A nanobody against a carboxypeptidase regulatory-like domain

The surface this nanobody covers is a stretch of strands and an adjoining loop, where aromatic and charged side chains mingle. It belongs to a carboxypeptidase regulatory-like domain-containing protein from a Flavobacteriales bacterium. Every structure and outcome here is a model's prediction, untested by experiment.

Target: MKKYVTGALVMGVLFSACEKEPGVGGKAEIRGHVYTVEYDDFTEQPTGVAYYTPEHRVYIVYGDNDHFDDDTRTGPDGEFRFSWLRKGSYRVFTYSECHPDSCDSGVKEVRFSVEIEDRKEVRELPDLVIENW

Starting nanobody: QVQLQESGGGLVQAGGSLRLSCAASGTTRPIIYAGWYRQAPGKEREFVATITIGGSTLYADSVKGRFTISRDNAKNTVYLQMNSLKPEDTAVYYCAVDLTPYGEYEYWGQGTQVTVSS

This is the structural model for those sequences.
């Protein structure tokens, strides 16, 4: 399932279509991979199984927004991308399971902040490493 | 087994409000990602709003400023407050949730009808 809400965000900048706000309307791209490390919750140790994770939901925040602005799912190789970005600040995040002893909800956020400085930049993030308990 | 129960639909005049609820039962796992979708007769199902376990939200442009998605984690329930309703909001509204960080919407509700009359 694809969610692309950039049409509305693009329309929201009609008078300022060439402004330097973060968001869709440019030529830059942010991409990366989601990588799962499996844990045995009984032993609390890694099992030795790890893999790039398909169909994992990844979110992007434009600038200083206190909500996400778009999301995508990783492909068969665990890769995600957010394309057509303008220069500016972004945060990319996903959710990971975590052991209950280290987080109350059983879920934690894994994130990177990134600054896109070049109009045609293709930025590869470090792997978003998540845990499966 | 996990079940989703939507409620709160009905008939309302244009300009009115409704609040939809989607309660997950049969699990102790928290809702990681939840969304509301809608389908009008003869049209494809379309995205309305989502909320994550961290409280982050996203709205379709057609509902921004009028609809508010929220959650009550103690009740494992997601809500859609729909204000300033228009006839074009008429549709069957579906709740969908993930109980894992994977983004495939593991569970869907049966749908609740919202009808907005002129």
């Amino acid at each position: 399932m694809k969610k692309y809400v950039t049409g509305a965000l693009v329309m929201g900048v009609l008078f300022s279509a060439c402004e330097k706000e973060p968001g869709v309307g440019g030529k830059a791209e942010i991409r990366g991979h989601v990588y799962t490390v499996e844990y045995d919750d009984f032993t609390e140790q890694p099992t030795g199984v790890a893999y790039y994770t398909p169909e994992h939901r990844v979110y992007i925040v434009y600038g200083d927004n206190d909500h996400f602005d778009d999301d995508t799912r990783t492909g068969p190789d665990g890769e995600f991308r957010f394309s057509w970005l303008r220069k500016g600040s972004y945060r990319v995040f996903t959710y990971s399971e975590c052991h209950p002893d280290s987080c109350d909800s059983g879920v934690k956020e894994v994130r990177f902040s990134v600054e896109i400085e070049d109009r045609k930049e293709v930025r590869e993030l470090p792997d978003l490493v998540i845990e499966n308990w | 087994q996990v079940q989703l129960q939507e409620s709160g639909g009905g008939l309302v005049q244009a300009g009115g409000s409704l609040r939809l609820s989607c309660a997950a039962s049969g699990t102790t796992r928290p809702i990681i990602y939840a969304g509301w979708y809608r389908q009008a007769p003869g049209k494809e199902r379309e995205f309305v709003a989502t909320i994550t376990i961290g409280g982050s939200t996203l709205y379709a442009d057609s509902v921004k400023g009028r609809f508010t998605i929220s959650r009550d984690n103690a009740k494992n329930t997601v809500y859609l407050q729909m204000n300033s309703l228009k006839p074009e909001d008429t549709a069957v509204y579906y709740c969908a949730v993930d109980l894992t960080p994977y983004g495939e919407y593991e569970y869907w509700g049966q749908g609740t009808q919202v009808t907005v009359s002129s």

Numbering runs sequentially along each chain, not by an antibody scheme. Swaps are always in the binder, and each mutant is compared with the parent sequence, the best design so far. The starting design has no reliable pose on the target.

1. What does Y33I do in CDR1, where the tyrosine has no dependable contacts? Prediction: Computed binding goes down. With the pose still uncertain, no contact explains why.

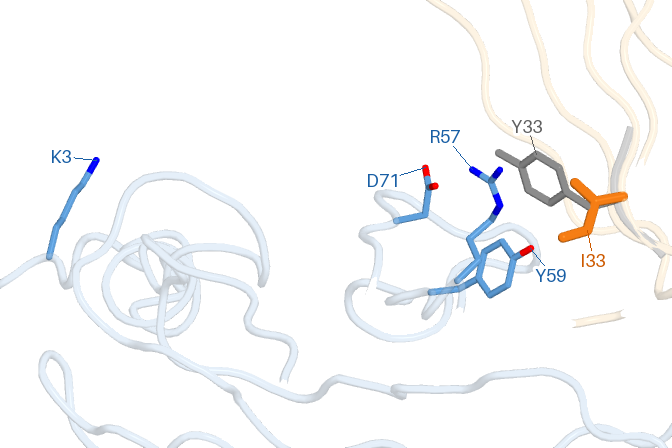
Y33I near target R57, Y59 and D71, with the old side chain gray, the new one orange and target residues blue. Throughout, dashed lines are the polar contacts of just the one model drawn; a bond that most other predictions lack is treated as absent in the text.

2. What if the same tyrosine becomes positively charged, as Y33R? Prediction: The swap is computed to be unfavorable, and the pose stays unresolved. Neither replacement matches tyrosine, perhaps because its ring matters.

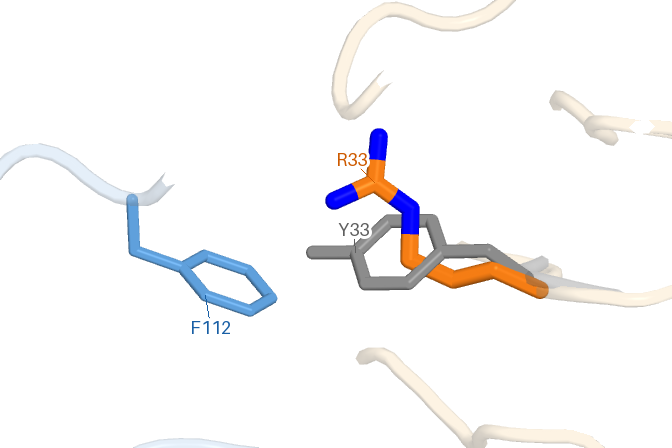
Y33R near target F112, with the old binder overlaid on the new pose.

3. How does T52Y fare, putting a large ring on a CDR2 threonine with no established partner? Prediction: This mutant is expected to be a weaker binder, and it finds no convincing placement.

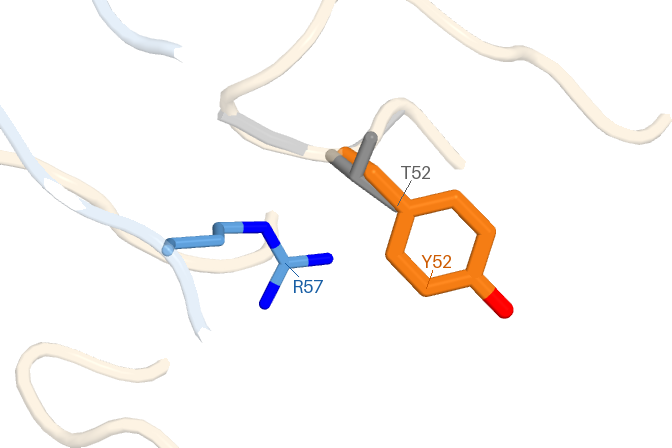
T52Y near target R57, with the old binder overlaid on the new pose.

4. In CDR3, what follows from D98I, which makes an aspartate of unknown contacts hydrophobic? Prediction: The mutant is inferior by the score. The lost charge may matter, but no trustworthy pose shows it.

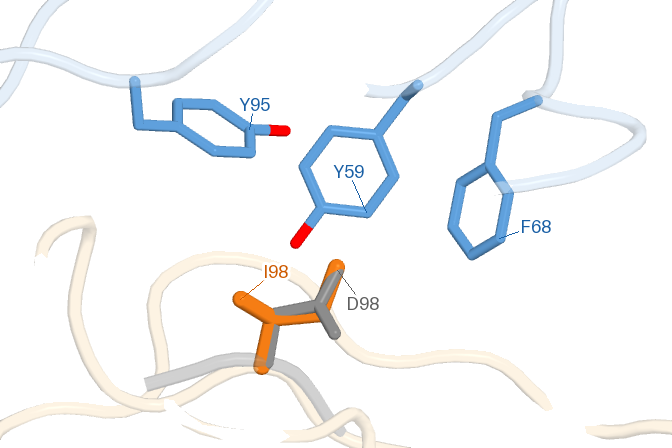
D98I near target Y59, F68 and Y95, with the old binder overlaid on the new pose.

5. What about L58S, which makes a CDR2 leucine small and polar while its partners are undefined? Prediction: Computed binding falls, and the docking remains doubtful.

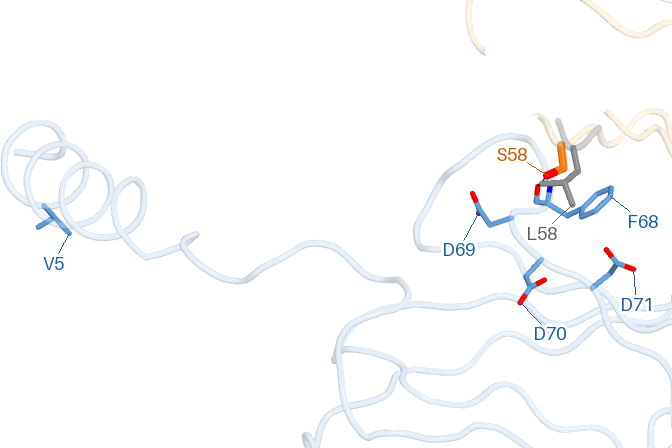
L58S near target F68, D69, D70 and D71.

6. Does I53L matter, merely moving a branch on another CDR2 residue without reliable contacts? Prediction: It is computed to be unfavorable, with no firm pose to supply a reason. The starting design is still the parent sequence.

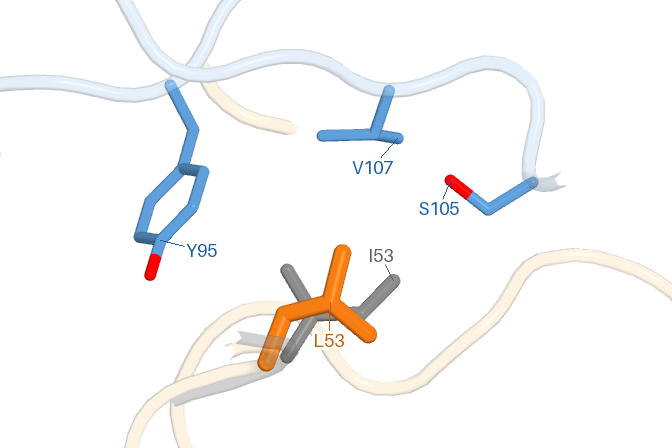
I53L near target Y95, S105 and V107.

7. What happens with T100M, lengthening a CDR3 threonine that has no settled partner? Prediction: Computed binding goes up, and a credible pose appears. Methionine rests against target E97 and V107, so its flexible, nonpolar chain probably supplies an anchor. T100M is carried forward.

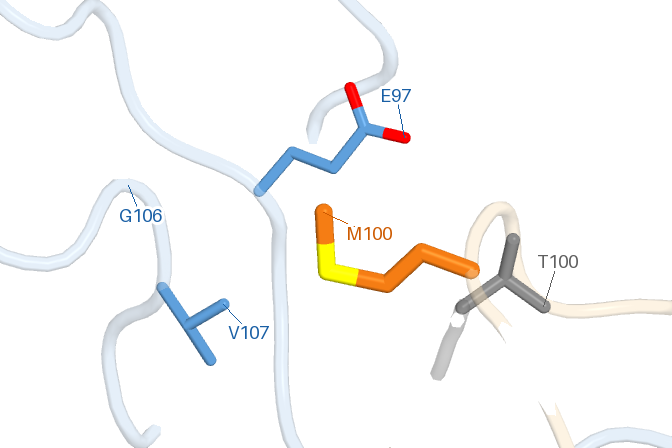
T100M with target E97, G106 and V107.

8. Binder S56, in CDR2, touches target F68 and hydrogen bonds to its backbone. What does S56D do? Prediction: The score is essentially unchanged. Aspartate still touches F68 and bonds to target Y95 instead, but lies near the like charge of target E109. Binder E106 gains packing on target R73, while binder Y33 loses a hydrogen bond to target D71. Gains and losses may cancel, and serine stays.

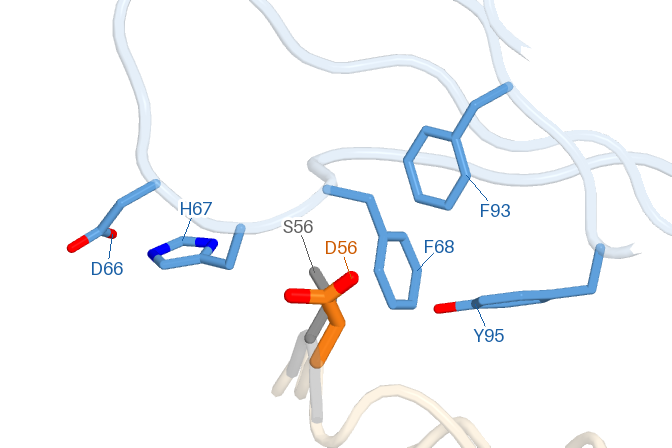
S56D with target H67, F68 and Y95.

9. Binder D98 lies against target R57 and forms salt bridges with R57 and R73. Does an extra methylene, D98E, make a difference? Prediction: The mutant is expected to be a stronger binder. Its partners are the same, but the longer acid may reach the arginines more comfortably. D98E joins the parent sequence.

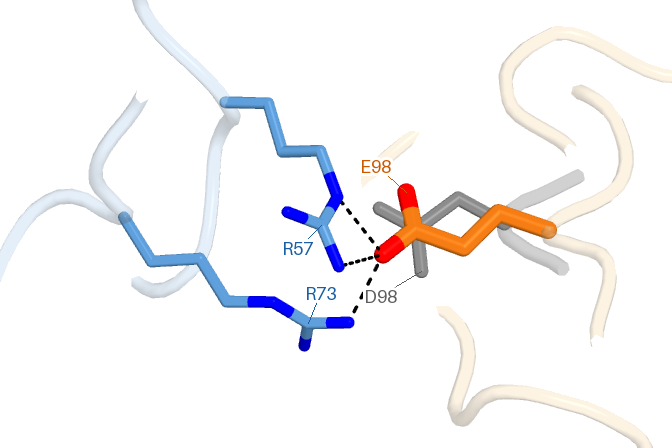
D98E with target R57 and R73.

10. Binder Y102, in CDR3, leans on target H56 and Y95. What comes of Y102P? Prediction: The swap is computed to be unfavorable. The pose shifts and proline only grazes target N132. Binder I32 now meets target Y95, and binder Y105 packs and hydrogen bonds with target E55, but binder E106 loses its bridge to target R57. These gains apparently cannot replace the ring.

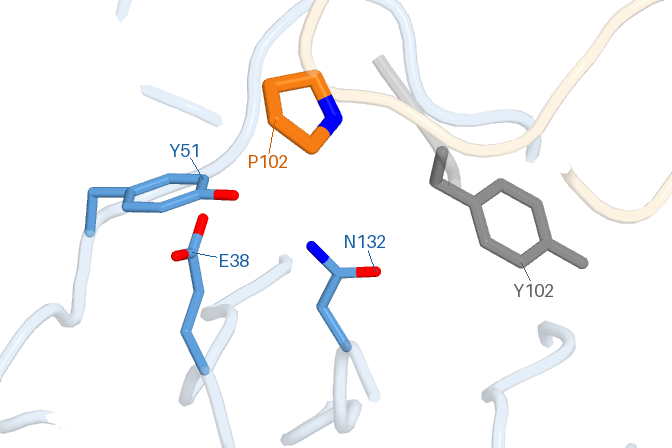
Y102P near target E38, Y51 and N132, with the old binder overlaid on the new pose.

11. Binder E106, in CDR3, pairs with target R57 and R73. What if E106S removes its charge? Prediction: Computed binding holds about level. Serine hydrogen bonds to R73, while binder I32 and Y102 gain packing on target Y95 and R57, respectively. This charge seems dispensable, though the parent sequence keeps it.

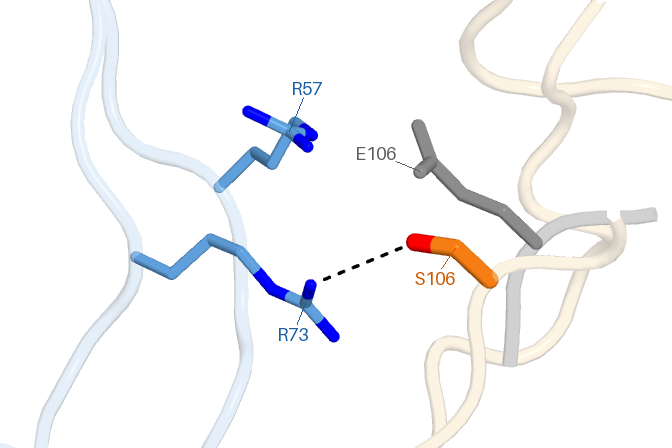
E106S with target R57 and R73.

12. Binder T50, at the start of CDR2, sits against target F68. How does T50P behave? Prediction: It is far superior by the score. Proline still contacts F68. Binder Y102 gains packing on target R57 and a hydrogen bond to target Y59, while binder E106 lets go of R57. Proline's rigid, nonpolar ring may suit the phenylalanine and help seat the neighboring loops. T50P is kept.

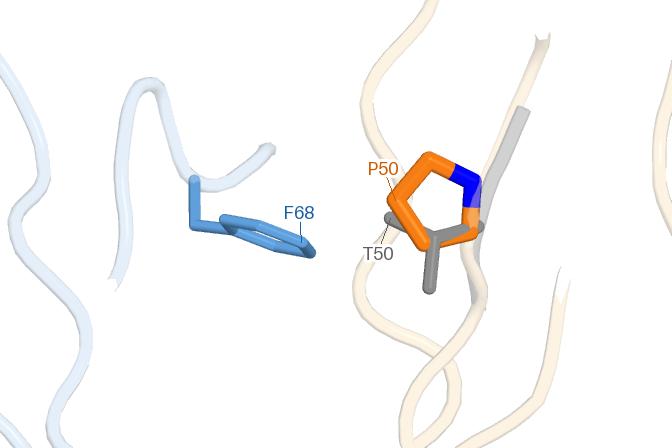
T50P with target F68.

13. Binder Y102 now touches target H56 and R57 and hydrogen bonds to Y59. What does Y102P do in this setting? Prediction: Computed binding drops sharply. Proline retains only H56, and binder E98 stops packing on target R57. Both proline mutants suggest that tyrosine's reach, or a less constrained backbone, is needed here.

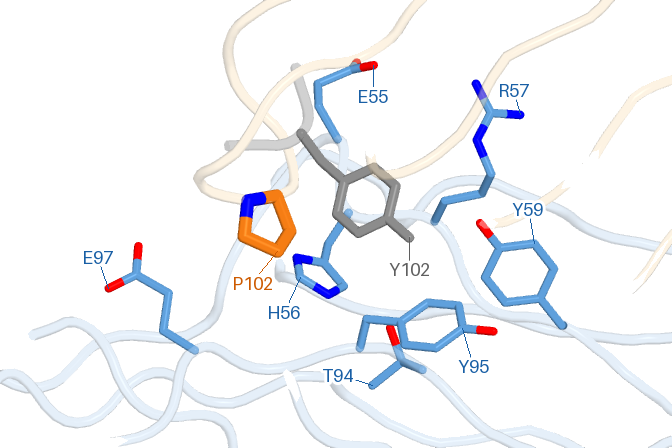
Y102P with target H56, R57, Y59 and Y95.

14. Binder I53 nestles against target Y95 and V107. How does I53L fare on this parent sequence? Prediction: The mutant is expected to be a much weaker binder. Leucine keeps both partners, binder Y33 gains packing and a hydrogen bond with target D71, and the backbone of binder G54 bonds to Y95. These contacts do not explain the loss; isoleucine's shape may simply fit better.

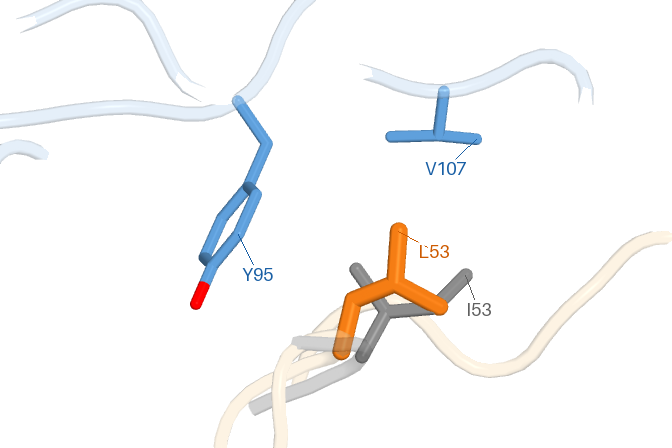
I53L with target Y95 and V107.

15. Binder L58 spans target F68 and D69. What does the polar swap L58N bring? Prediction: It is inferior by the score. Asparagine reaches F68 but not D69. Taken with the earlier serine, this suggests a preference for nonpolar bulk.

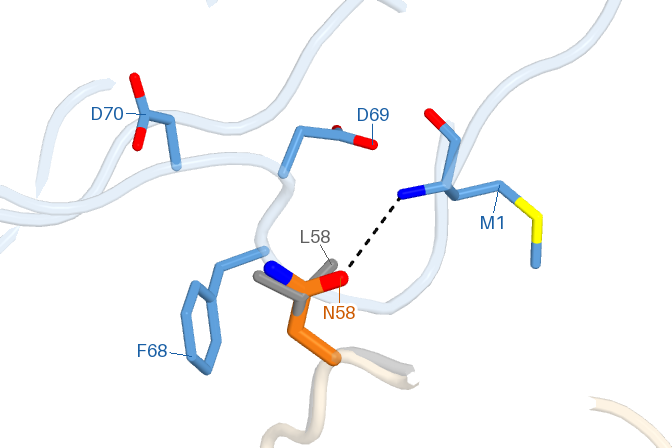
L58N with target F68, D69 and D70.

16. Binder T57, in CDR2, only brushes target H67 and F68. What is the effect of T57D? Prediction: The swap is computed to be highly unfavorable. Aspartate has no lasting partner and the pose moves. Binder E98 and Y102 lose their packing on target R57, and Y102 its bond to target Y59. Threonine may support the shape of CDR2, or nearby target acids may repel the new charge.

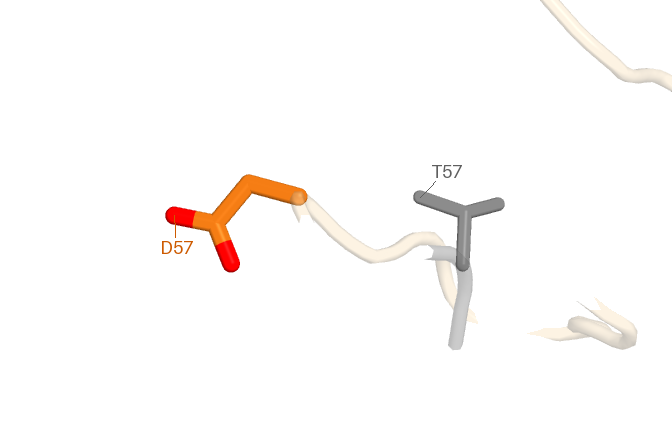
T57D, with the old binder overlaid on the new pose and no target residue close enough to draw.

17. Binder E98 packs against target R57 and bridges to R57 and R73. What happens on shortening it with E98D? Prediction: Computed binding goes down. The bridges survive, but the packing goes, as does the bond from binder Y102 to target Y59; the backbone of binder G54 gains one to target Y95. Length again appears to count alongside charge.

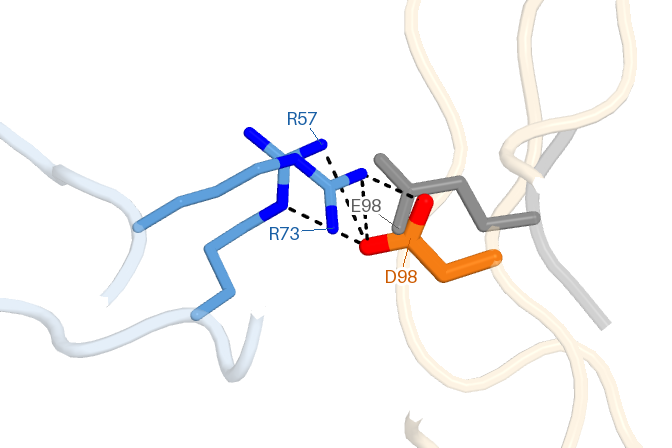
E98D with target R57 and R73.

18. Binder T52 sits among target Y59, F68 and Y95, hydrogen bonding to Y95. How is T52D received? Prediction: The mutant is far inferior by the score. Those contacts persist and binder Y33 packs and bonds with target D71, but binder E106 approaches the like charge of target E55. Burying an acid among rings is probably costly, and the earlier tyrosine may have been too large.

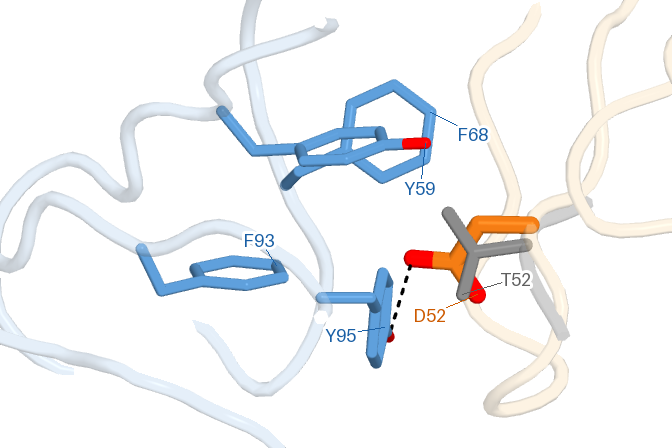
T52D with target Y59, F68, F93 and Y95.

The best design overall is T50P/D98E/T100M. It has a confidently modelled interface and is expected to be a much stronger binder than the start.

Final nanobody: QVQLQESGGGLVQAGGSLRLSCAASGTTRPIIYAGWYRQAPGKEREFVAPITIGGSTLYADSVKGRFTISRDNAKNTVYLQMNSLKPEDTAVYYCAVELMPYGEYEYWGQGTQVTVSS

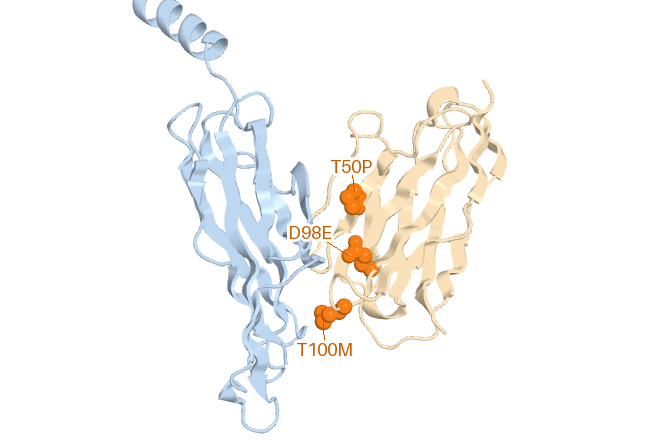
The final complex, with the target pale blue, the binder pale orange and side chains that differ from the start as orange spheres.

What does this target want? Against its Y59, F68 and Y95, the predictions favor closely fitted, uncharged CDR2 side chains: proline at binder position 50, threonine at 52, isoleucine at 53 and leucine at 58. In CDR3, they favor glutamate at 98 for target R57 and R73, methionine at 100 beside target E97, and tyrosine at 102 across target H56, R57 and Y59. Binder Y33, resting on target R57 and Y59, is also best retained, whereas positions 56 and 106 each tolerate the polar alternative tried.

The predictions argue against acids at binder positions 52 and 57, tyrosine at 52, leucine at 53, smaller polar residues at 58, a shortened or hydrophobic residue at 98, and proline at 102. They also warn against judging a swap by its partners alone, since a side chain can keep them all while computed binding falls.